The target was an HTH arsR-type domain-containing protein from Geoglobus.

Target sequence: MISPQELMVISQFESKELEIFKGILKTISKRGVPEILFCLKRGEKKFSQIMFETRLNPGVLGRHLKELKSLNMVDKEGDYYFLTDVGIGAIEILEDLKRLAALIEN

Starting nanobody, numbered sequentially along the chain: QVQLVESGGGLVRTGGSLRLSCAASGSNLNILSMKWYRQAPGLQREWIATITRRGRTNYASSVEGRFTGSRENEETVYLYLNNLEPEDTAVYYCEVLDRNSDRYYWGQGTQVTVSS

Co-folded model of the target and the binder:
């Protein structure tokens, strides 16, 4: 039997929210994506700066930046890419995952 | 073309607090983020905080939880330094990128000294 408290926890997530959560997690776990997000943590950067710091080839970087823009994690103003509020939230998730990984390893 | 003035530094005791400010001035400014760095004697400059145009903040792990940045407007930011330790003794610098000039600018810095 599911307790009333367990039922409340389960009902906190609507199906639309769950799909959004899955999309966020899928994107931020892709190879190269965490590196882009952490690269932008310090501030806005041009494509060439991101490419140099992440060591991603231009094709991979371009596709990742397009996907991050479509999820509103990154935006562009002129030649400069930067983290949106959503992107800053994604960084916070990744930092929490690092802390969790440390607990698992110990 | 862009002038940055940091202020608010001083001498405080361990556990004390300070508020630093950075004001950018000049004609035709287009500033995205404003950043804080510090440099202790004999060490390289250390990035400590970035405040975005909308006022969101990112911090270096060395200061997270103790320092809080905020942005009053596109040209002025503050850095609240709390629970200061002697290791926080440094010259604190503000940096901006002006998109119109596509150049980085630094202020002269403001000295923070934390005594035991």
């Amino acid at each position: 039997m599911i307790s009333p408290q367990e039922l409340m926890v389960i009902s906190q997530f609507e199906s639309k929210e769950l799909e959004i959560f899955k999309g966020i997690l899928k994107t931020i776990s892709k190879r190269g994506v965490p590196e882009i997000l952490f690269c932008l943590k310090r501030g806005e950067k041009k494509f060439s700066q991101i490419m140099f710091e992440t060591r991603l080839n231009p094709g991979v970087l371009g596709r990742h930046l397009k996907e991050l823009k479509s999820l509103n994690m990154v935006d562009k103003e002129g030649d400069y890419y930067f983290l949106t509020d959503v992107g800053i939230g994604a960084i916070e998730i990744l930092e929490d995952l690092k802390r969790l990984a440390a607990l698992i390893e110990n | 073309q862009v002038q940055l003035v940091e202020s608010g530094g001083g001498l405080v005791r361990t556990g004390g607090s300070l508020r630093l400010s950075c004001a950018a001035s000049g004609s035709n400014l287009n500033i995205l983020s404003m950043k804080w760095y510090r440099q202790a004697p004999g060490l390289q400059r250390e990035w400590i905080a970035t405040i975005t145009r909308r006022g969101r903040t990112n911090y270096a792990s060395s200061v997270e939880g103790r320092f809080t940045g905020s942005r009053e407007n596109e040209e002025t930011v503050y850095l609240y330094l709390n629970n200061l330790e002697p290791e926080d003794t440094a010259v604190y610098y503000c940096e901006v990128l002006d998109r119109n000039s596509d150049r980085y600018y630094w202020g002269q810095g403001t000295q923070v000294t934390v005594s035991s």

All structures and binding outcomes described here are computational predictions, and none has been measured in an experiment.

The first variant changed L to M at position 97, in the binder's CDR3, where the leucine lay against target E44 and Y80. With this substitution introduced, binding was predicted to weaken, and the starting design remained the running best. The variant could not be placed on the target with confidence, so its contacts were unknown. Methionine is also hydrophobic, but it is longer and more flexible, and the branched leucine may have fitted better beside the tyrosine ring.

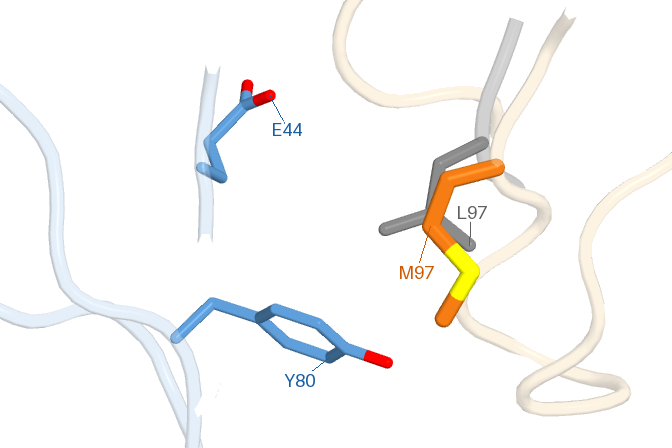
L to M at binder position 97 near target E44 and Y80, with the old side chain gray, the new one orange and the target's residues blue. Throughout, dashed lines are the polar contacts of just the one model drawn; a bond that most other predictions lack is treated as absent in the text.

The next variant changed D to G at position 102, also in CDR3. The aspartate formed a salt bridge with target K46 and a hydrogen bond to target Y80. The predicted effect on binding was unfavorable, and the substitution was dropped. No reliable pose emerged. Glycine has no side chain to make either interaction, and it may also have loosened the loop.

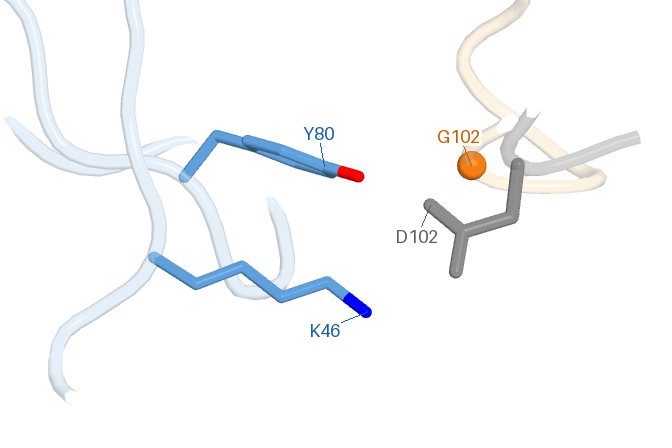
D to G at binder position 102, overlaid on the earlier design's pose beside target K46 and Y80.

In CDR1, S to G at position 33 removed a hydroxyl that hydrogen-bonded to target E44. The computed change in binding was negligible, so the running best kept its serine. G33 had no stable contact with the target, and binder R99 no longer rested on target E77, but binder Y104 gained a hydrogen bond to E44. One donor may simply have stood in for another.

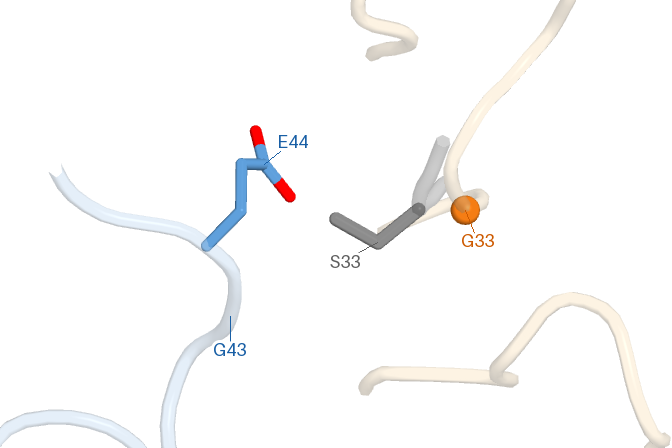
S to G at binder position 33, with target G43 and E44.

Position 102 was then changed from D to K, putting a positive charge in place of the acid that contacted target K46 and Y80. Bearing this substitution, the binder was predicted to bind less strongly, and it was set aside. The bound arrangement was again uncertain. Repulsion from K46 was plausible, but since glycine had also fared poorly, loss of the aspartate itself was the simpler explanation.

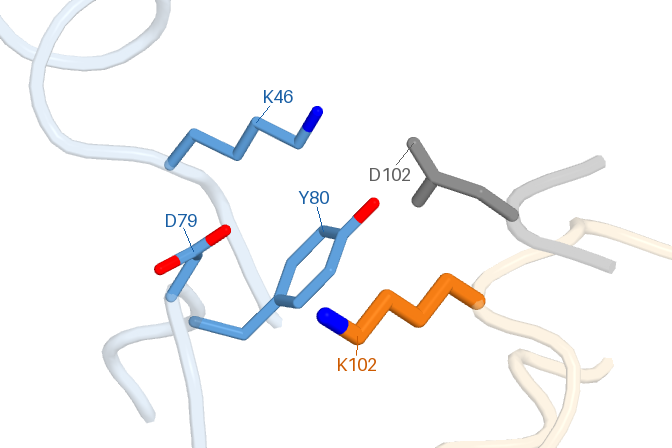
D to K at binder position 102, with target K46, D79 and Y80.

The neighboring CDR3 residue was changed from R to E at position 103, where the arginine had no lasting contact with the target. With the glutamate introduced, binding was expected to stay about the same, and the running best was unchanged. E103 did not engage the target either, which probably explained why a full charge reversal mattered so little.

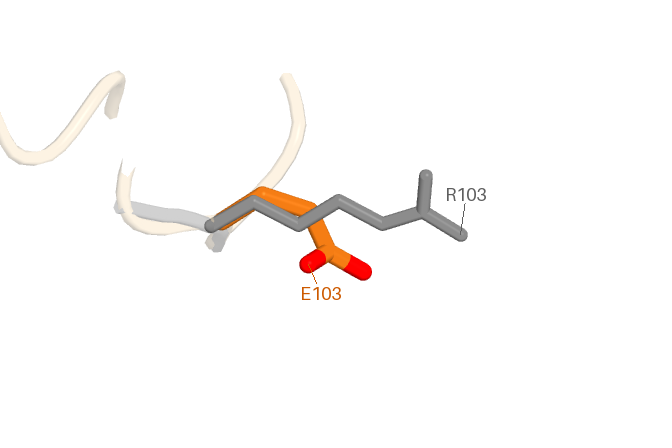
R to E at binder position 103, with no target residue near enough to be drawn.

One variant combined R to H at position 56, in CDR2, with D to Y at position 102. R56 lay along target D85 and I88 and formed a salt bridge with target E92, while D102 contacted target K46 and Y80. The modelled effect was unfavorable for binding, and neither substitution was kept. The variant had no trustworthy pose. Histidine is shorter than arginine and mostly uncharged, and tyrosine lacks the aspartate's charge, so either or both could have been responsible.

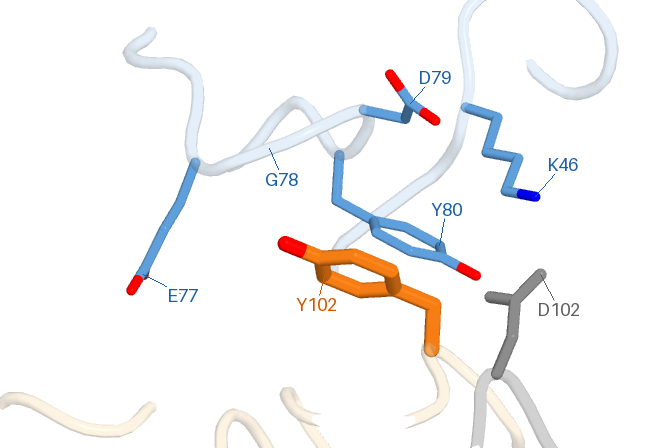
D to Y at binder position 102, overlaid on the earlier design's pose with target K46, E77, G78, D79 and Y80.

Next came N to M at position 58, in CDR2. The asparagine sat against target K41 and hydrogen-bonded to its backbone. The predicted change in binding was a large increase, and this variant became the running best. M58 still lay against K41 but also reached target L83 and I88. Binder T50 meanwhile let go of target R42 and hydrogen-bonded to the K41 backbone instead. The likely reason for the gain was that methionine covered a hydrophobic patch that the short, polar asparagine could not, while T50 supplied the backbone bond that would otherwise have been lost.

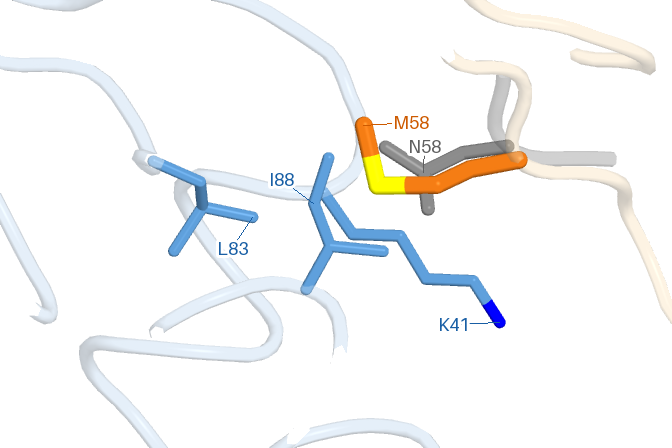
N to M at binder position 58, with target K41, L83 and I88.

On this background, R to S at position 54 was paired with T to V at position 57. Neither of the original CDR2 residues had a stable contact with the target. Bearing both substitutions, the binder was predicted to bind more strongly, and both were carried into the new running best. S54 formed a hydrogen bond to target D85, whereas V57 stayed out of contact. A short hydroxyl side chain seemed well placed for that carboxylate, although the two substitutions were not tested apart and an indirect contribution from the valine remained possible.

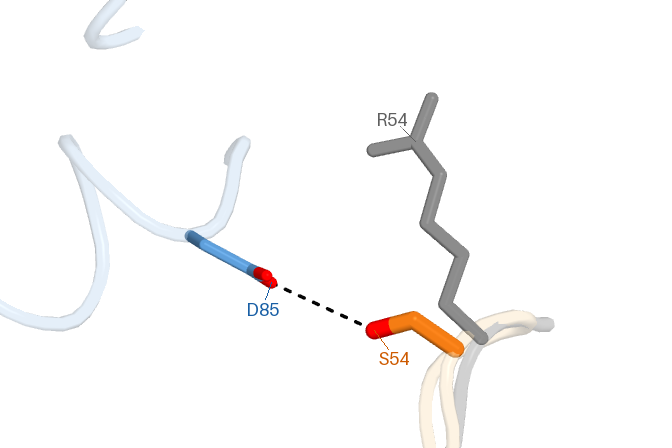
R to S at binder position 54, with target D85.

The following variant changed S to T at position 54 and, in CDR3, Y to P at position 104. The serine was bonded to target D85, and the tyrosine only grazed target E44, Q49 and Y80. With these introduced, predicted binding stayed about the same, and they were not adopted. T54 preserved the bond to D85, P104 made no stable contact, and binder L32 settled against target F82. Threonine retains the hydroxyl, and the tyrosine probably had little to lose at this stage.

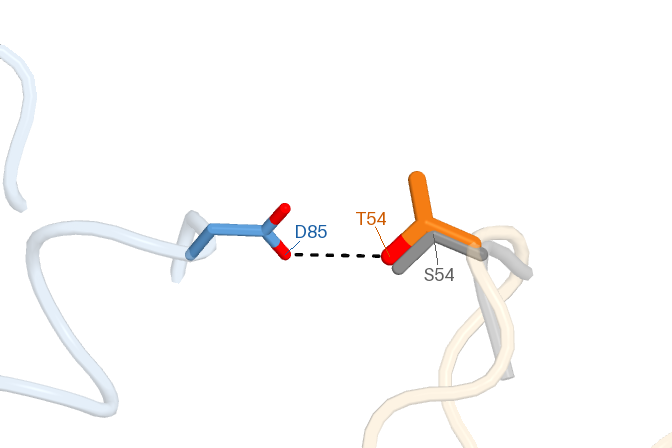
S to T at binder position 54, with target D85.

Another pair was T to F at position 52, in CDR2, and Y to H at position 104. T52 only brushed target I88, and Y104 was at the fringe of target E44, Q49 and Y80. The computed effect on binding was neutral, leaving the running best in place. F52 nestled against target L83 and I88, but binder M58 lost its contact with L83, and H104 did not engage. Binder L32 also reached target F82, and binder T50 regained target R42. The phenylalanine may have competed with M58 for the same patch, adding little overall.

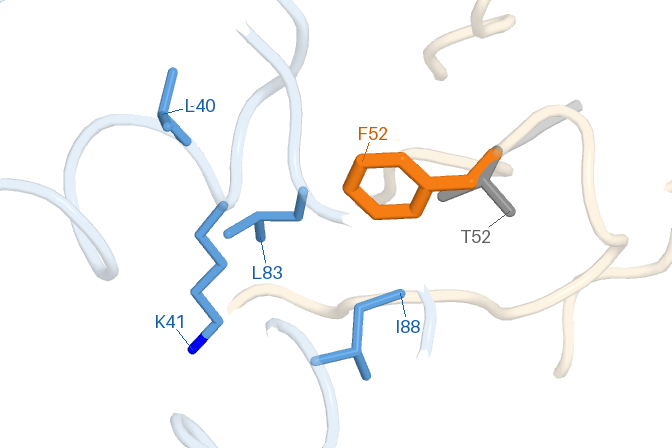
T to F at binder position 52, with target L40, K41, L83 and I88.

Y to K at position 59, in CDR2, was then combined with R to S at position 99, in CDR3. Y59 hydrogen-bonded to target K41 through its own backbone, and R99 rested on target E77. No appreciable change in binding was predicted, and the pair was not kept. K59 made the same backbone bond, which does not require a particular side chain. S99 hardly reached E77, but binder N30 gained a hydrogen bond to it, perhaps making up the difference.

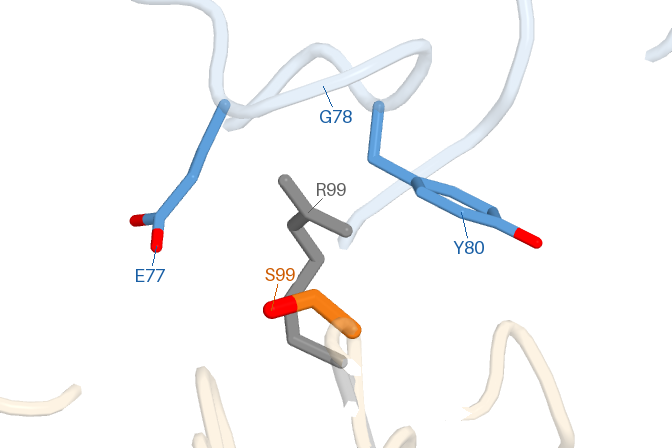
R to S at binder position 99, with target E77, G78 and Y80.

A further variant changed T to L at position 52 and R to K at position 99, residues that respectively brushed target I88 and rested on target E77. Bearing these substitutions, the binder was expected to bind less strongly, so the running best stood. L52 only skimmed target L83, D85 and I88. K99 lay against target E77 and Y80 and formed a salt bridge with E77. Binder T50 regained target R42, and binder E64 moved away from the like-charged target E95. These changes looked mostly helpful, so the contacts did not explain the result.

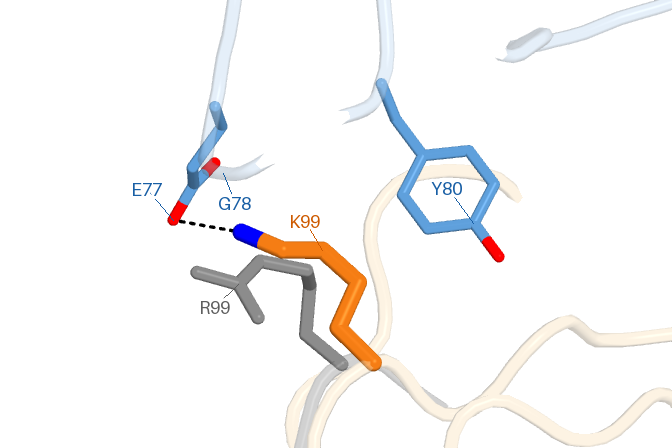
R to K at binder position 99, with target E77, G78 and Y80.

S to G at position 33 was then tried together with N to S at position 100, in CDR3. S33 hydrogen-bonded to target E44, and N100 had no lasting target contact. With both introduced, binding was predicted to improve, and this variant became the running best. G33 only grazed E44, and S100 made no stable contact. Binder Y104 now lay against E44 and hydrogen-bonded to it, binder L32 reached target F82, and binder D102 lost its bond to target Y80. Removing the serine side chain may have made room for the tyrosine. However, glycine alone had been neutral in the starting design, so the gain could have depended on S100 or on the intervening CDR2 substitutions.

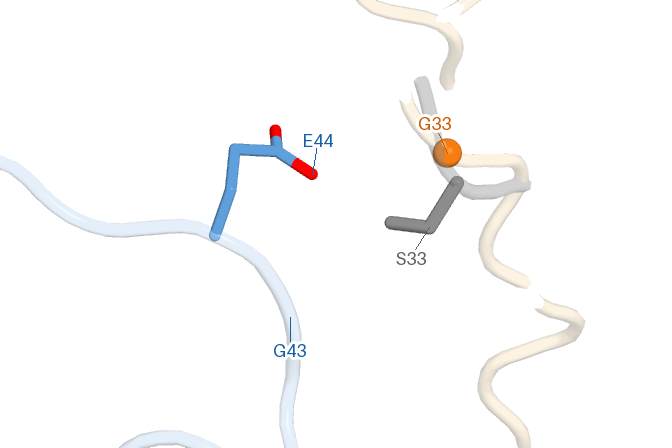
S to G at binder position 33, with target G43 and E44.

The next variant changed L to N at position 32, in CDR1, and S to N at position 54. L32 sat against target E44 and F82, and S54 was bonded to target D85. The predicted effect was unfavorable for binding, and both substitutions were discarded. N54 kept the bond to D85, but N32 made only glancing contact with E44 and F82. Salt bridges were reshuffled, with binder R56, R99 and D102 gaining them to target D85, E44 and K46, respectively, and binder K35 and R53 losing theirs to target E44 and E77. R99 also lost a hydrogen bond to the E77 backbone. Poorer hydrophobic contact at position 32 was a plausible cause, though it was not isolated.

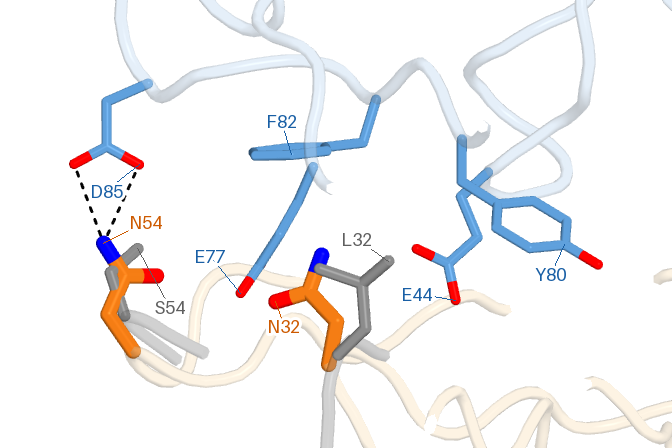
L to N at binder position 32 and S to N at position 54, with target E44, E77, Y80, F82 and D85.

In CDR2, T to I at position 50 was combined with R to L at position 56. T50 hydrogen-bonded to the backbone of target K41 and R42, while R56 lay on target I88 and formed a salt bridge with target E92. The computed change in binding was a decrease, and the running best was retained. I50 merely brushed target K41, R42 and G43, and L56 sat against target D85 and I88 without the salt bridge. Both substitutions put hydrocarbon where a polar group had found a partner, and either loss could have accounted for the decline.

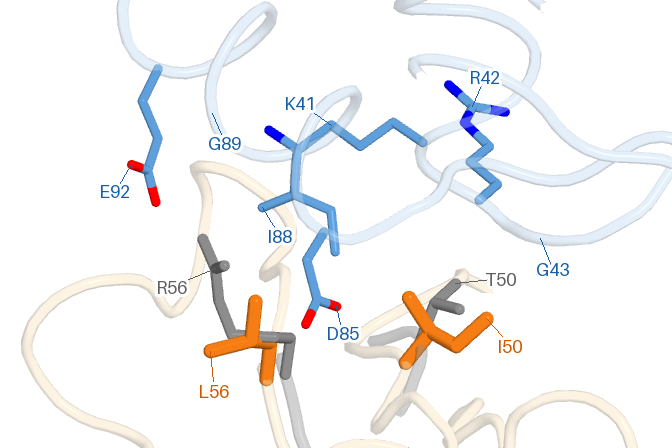
T to I at binder position 50 and R to L at position 56, with target K41, R42, G43, D85, I88, G89 and E92.

L to F at position 32 was also paired with L to Q at position 97. L32 contacted target E44 and F82, and L97 contacted target E44 and Y80. Bearing these substitutions, the binder was predicted to bind far less strongly, and they were rejected. F32 lay against E44 and Y80 instead of F82, while Q97 touched and hydrogen-bonded to Y80 but left E44. Binder Y104 lost its hold on E44, and binder R99 lost its bond to the target E77 backbone. New polar contacts from the binder's G33 backbone to E44, and from binder D102 to target K46 and Y80, evidently did not compensate. A bulkier residue and a more polar one together probably disturbed the fit around E44.

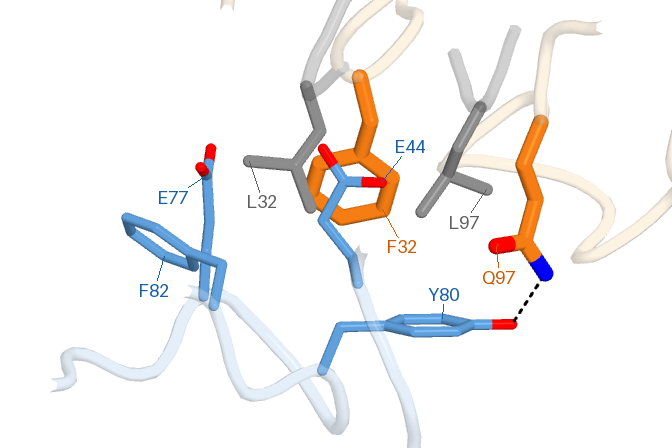
L to F at binder position 32 and L to Q at position 97, with target E44, E77, Y80 and F82.

The best design overall therefore carried S to G at position 33, R to S at position 54, T to V at position 57, N to M at position 58 and N to S at position 100. It was predicted to bind far better than the starting nanobody, with moderate confidence in the modelled interface.

Final sequence: QVQLVESGGGLVRTGGSLRLSCAASGSNLNILGMKWYRQAPGLQREWIATITRSGRVMYASSVEGRFTGSRENEETVYLYLNNLEPEDTAVYYCEVLDRSSDRYYWGQGTQVTVSS

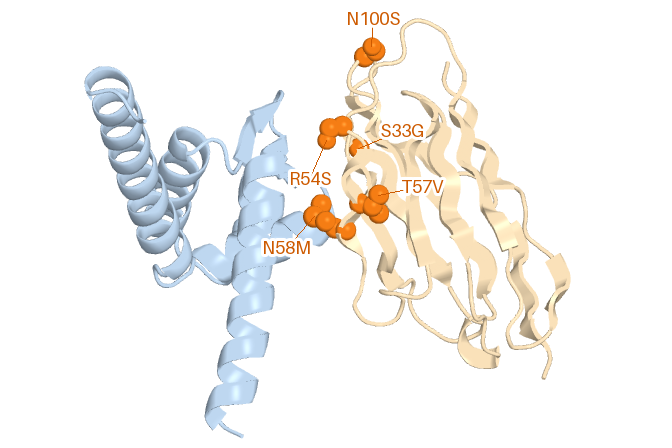
The final complex, with the target pale blue, the binder pale orange and the side chains that differ from the start shown as orange spheres.

Against this target, the predictions favored above all a flexible hydrophobic side chain at binder position 58, with methionine covering target K41, L83 and I88. Extra bulk at position 52, aimed at the same patch, brought no gain. Around it, the favored design had W47 against target K41 and R42, the T50 hydroxyl bonded to their backbone, and the backbone of position 59 bonded to K41. A small hydroxyl residue at position 54 suited target D85, and arginine at position 56 spanned target I88 and E92.

Across target E44, Y80 and F82, the predictions favored leucines at binder positions 32 and 97, with Y104 reaching E44 in the design that carried G33 and S100. Binder K35 paired with target E44, and binder R53 and R99 with target E77, although a variant with serine at position 99 was tolerated. Every variant that replaced L32, T50, R56, L97 or D102 was predicted to bind less well, so these are best left alone, bearing in mind that the first three were changed only in pairs and that D102 had no stable contact in the final model. The predictions also argued against trading hydrophobic fit for new polar contacts, since extra salt bridges and hydrogen bonds did not by themselves make a better design.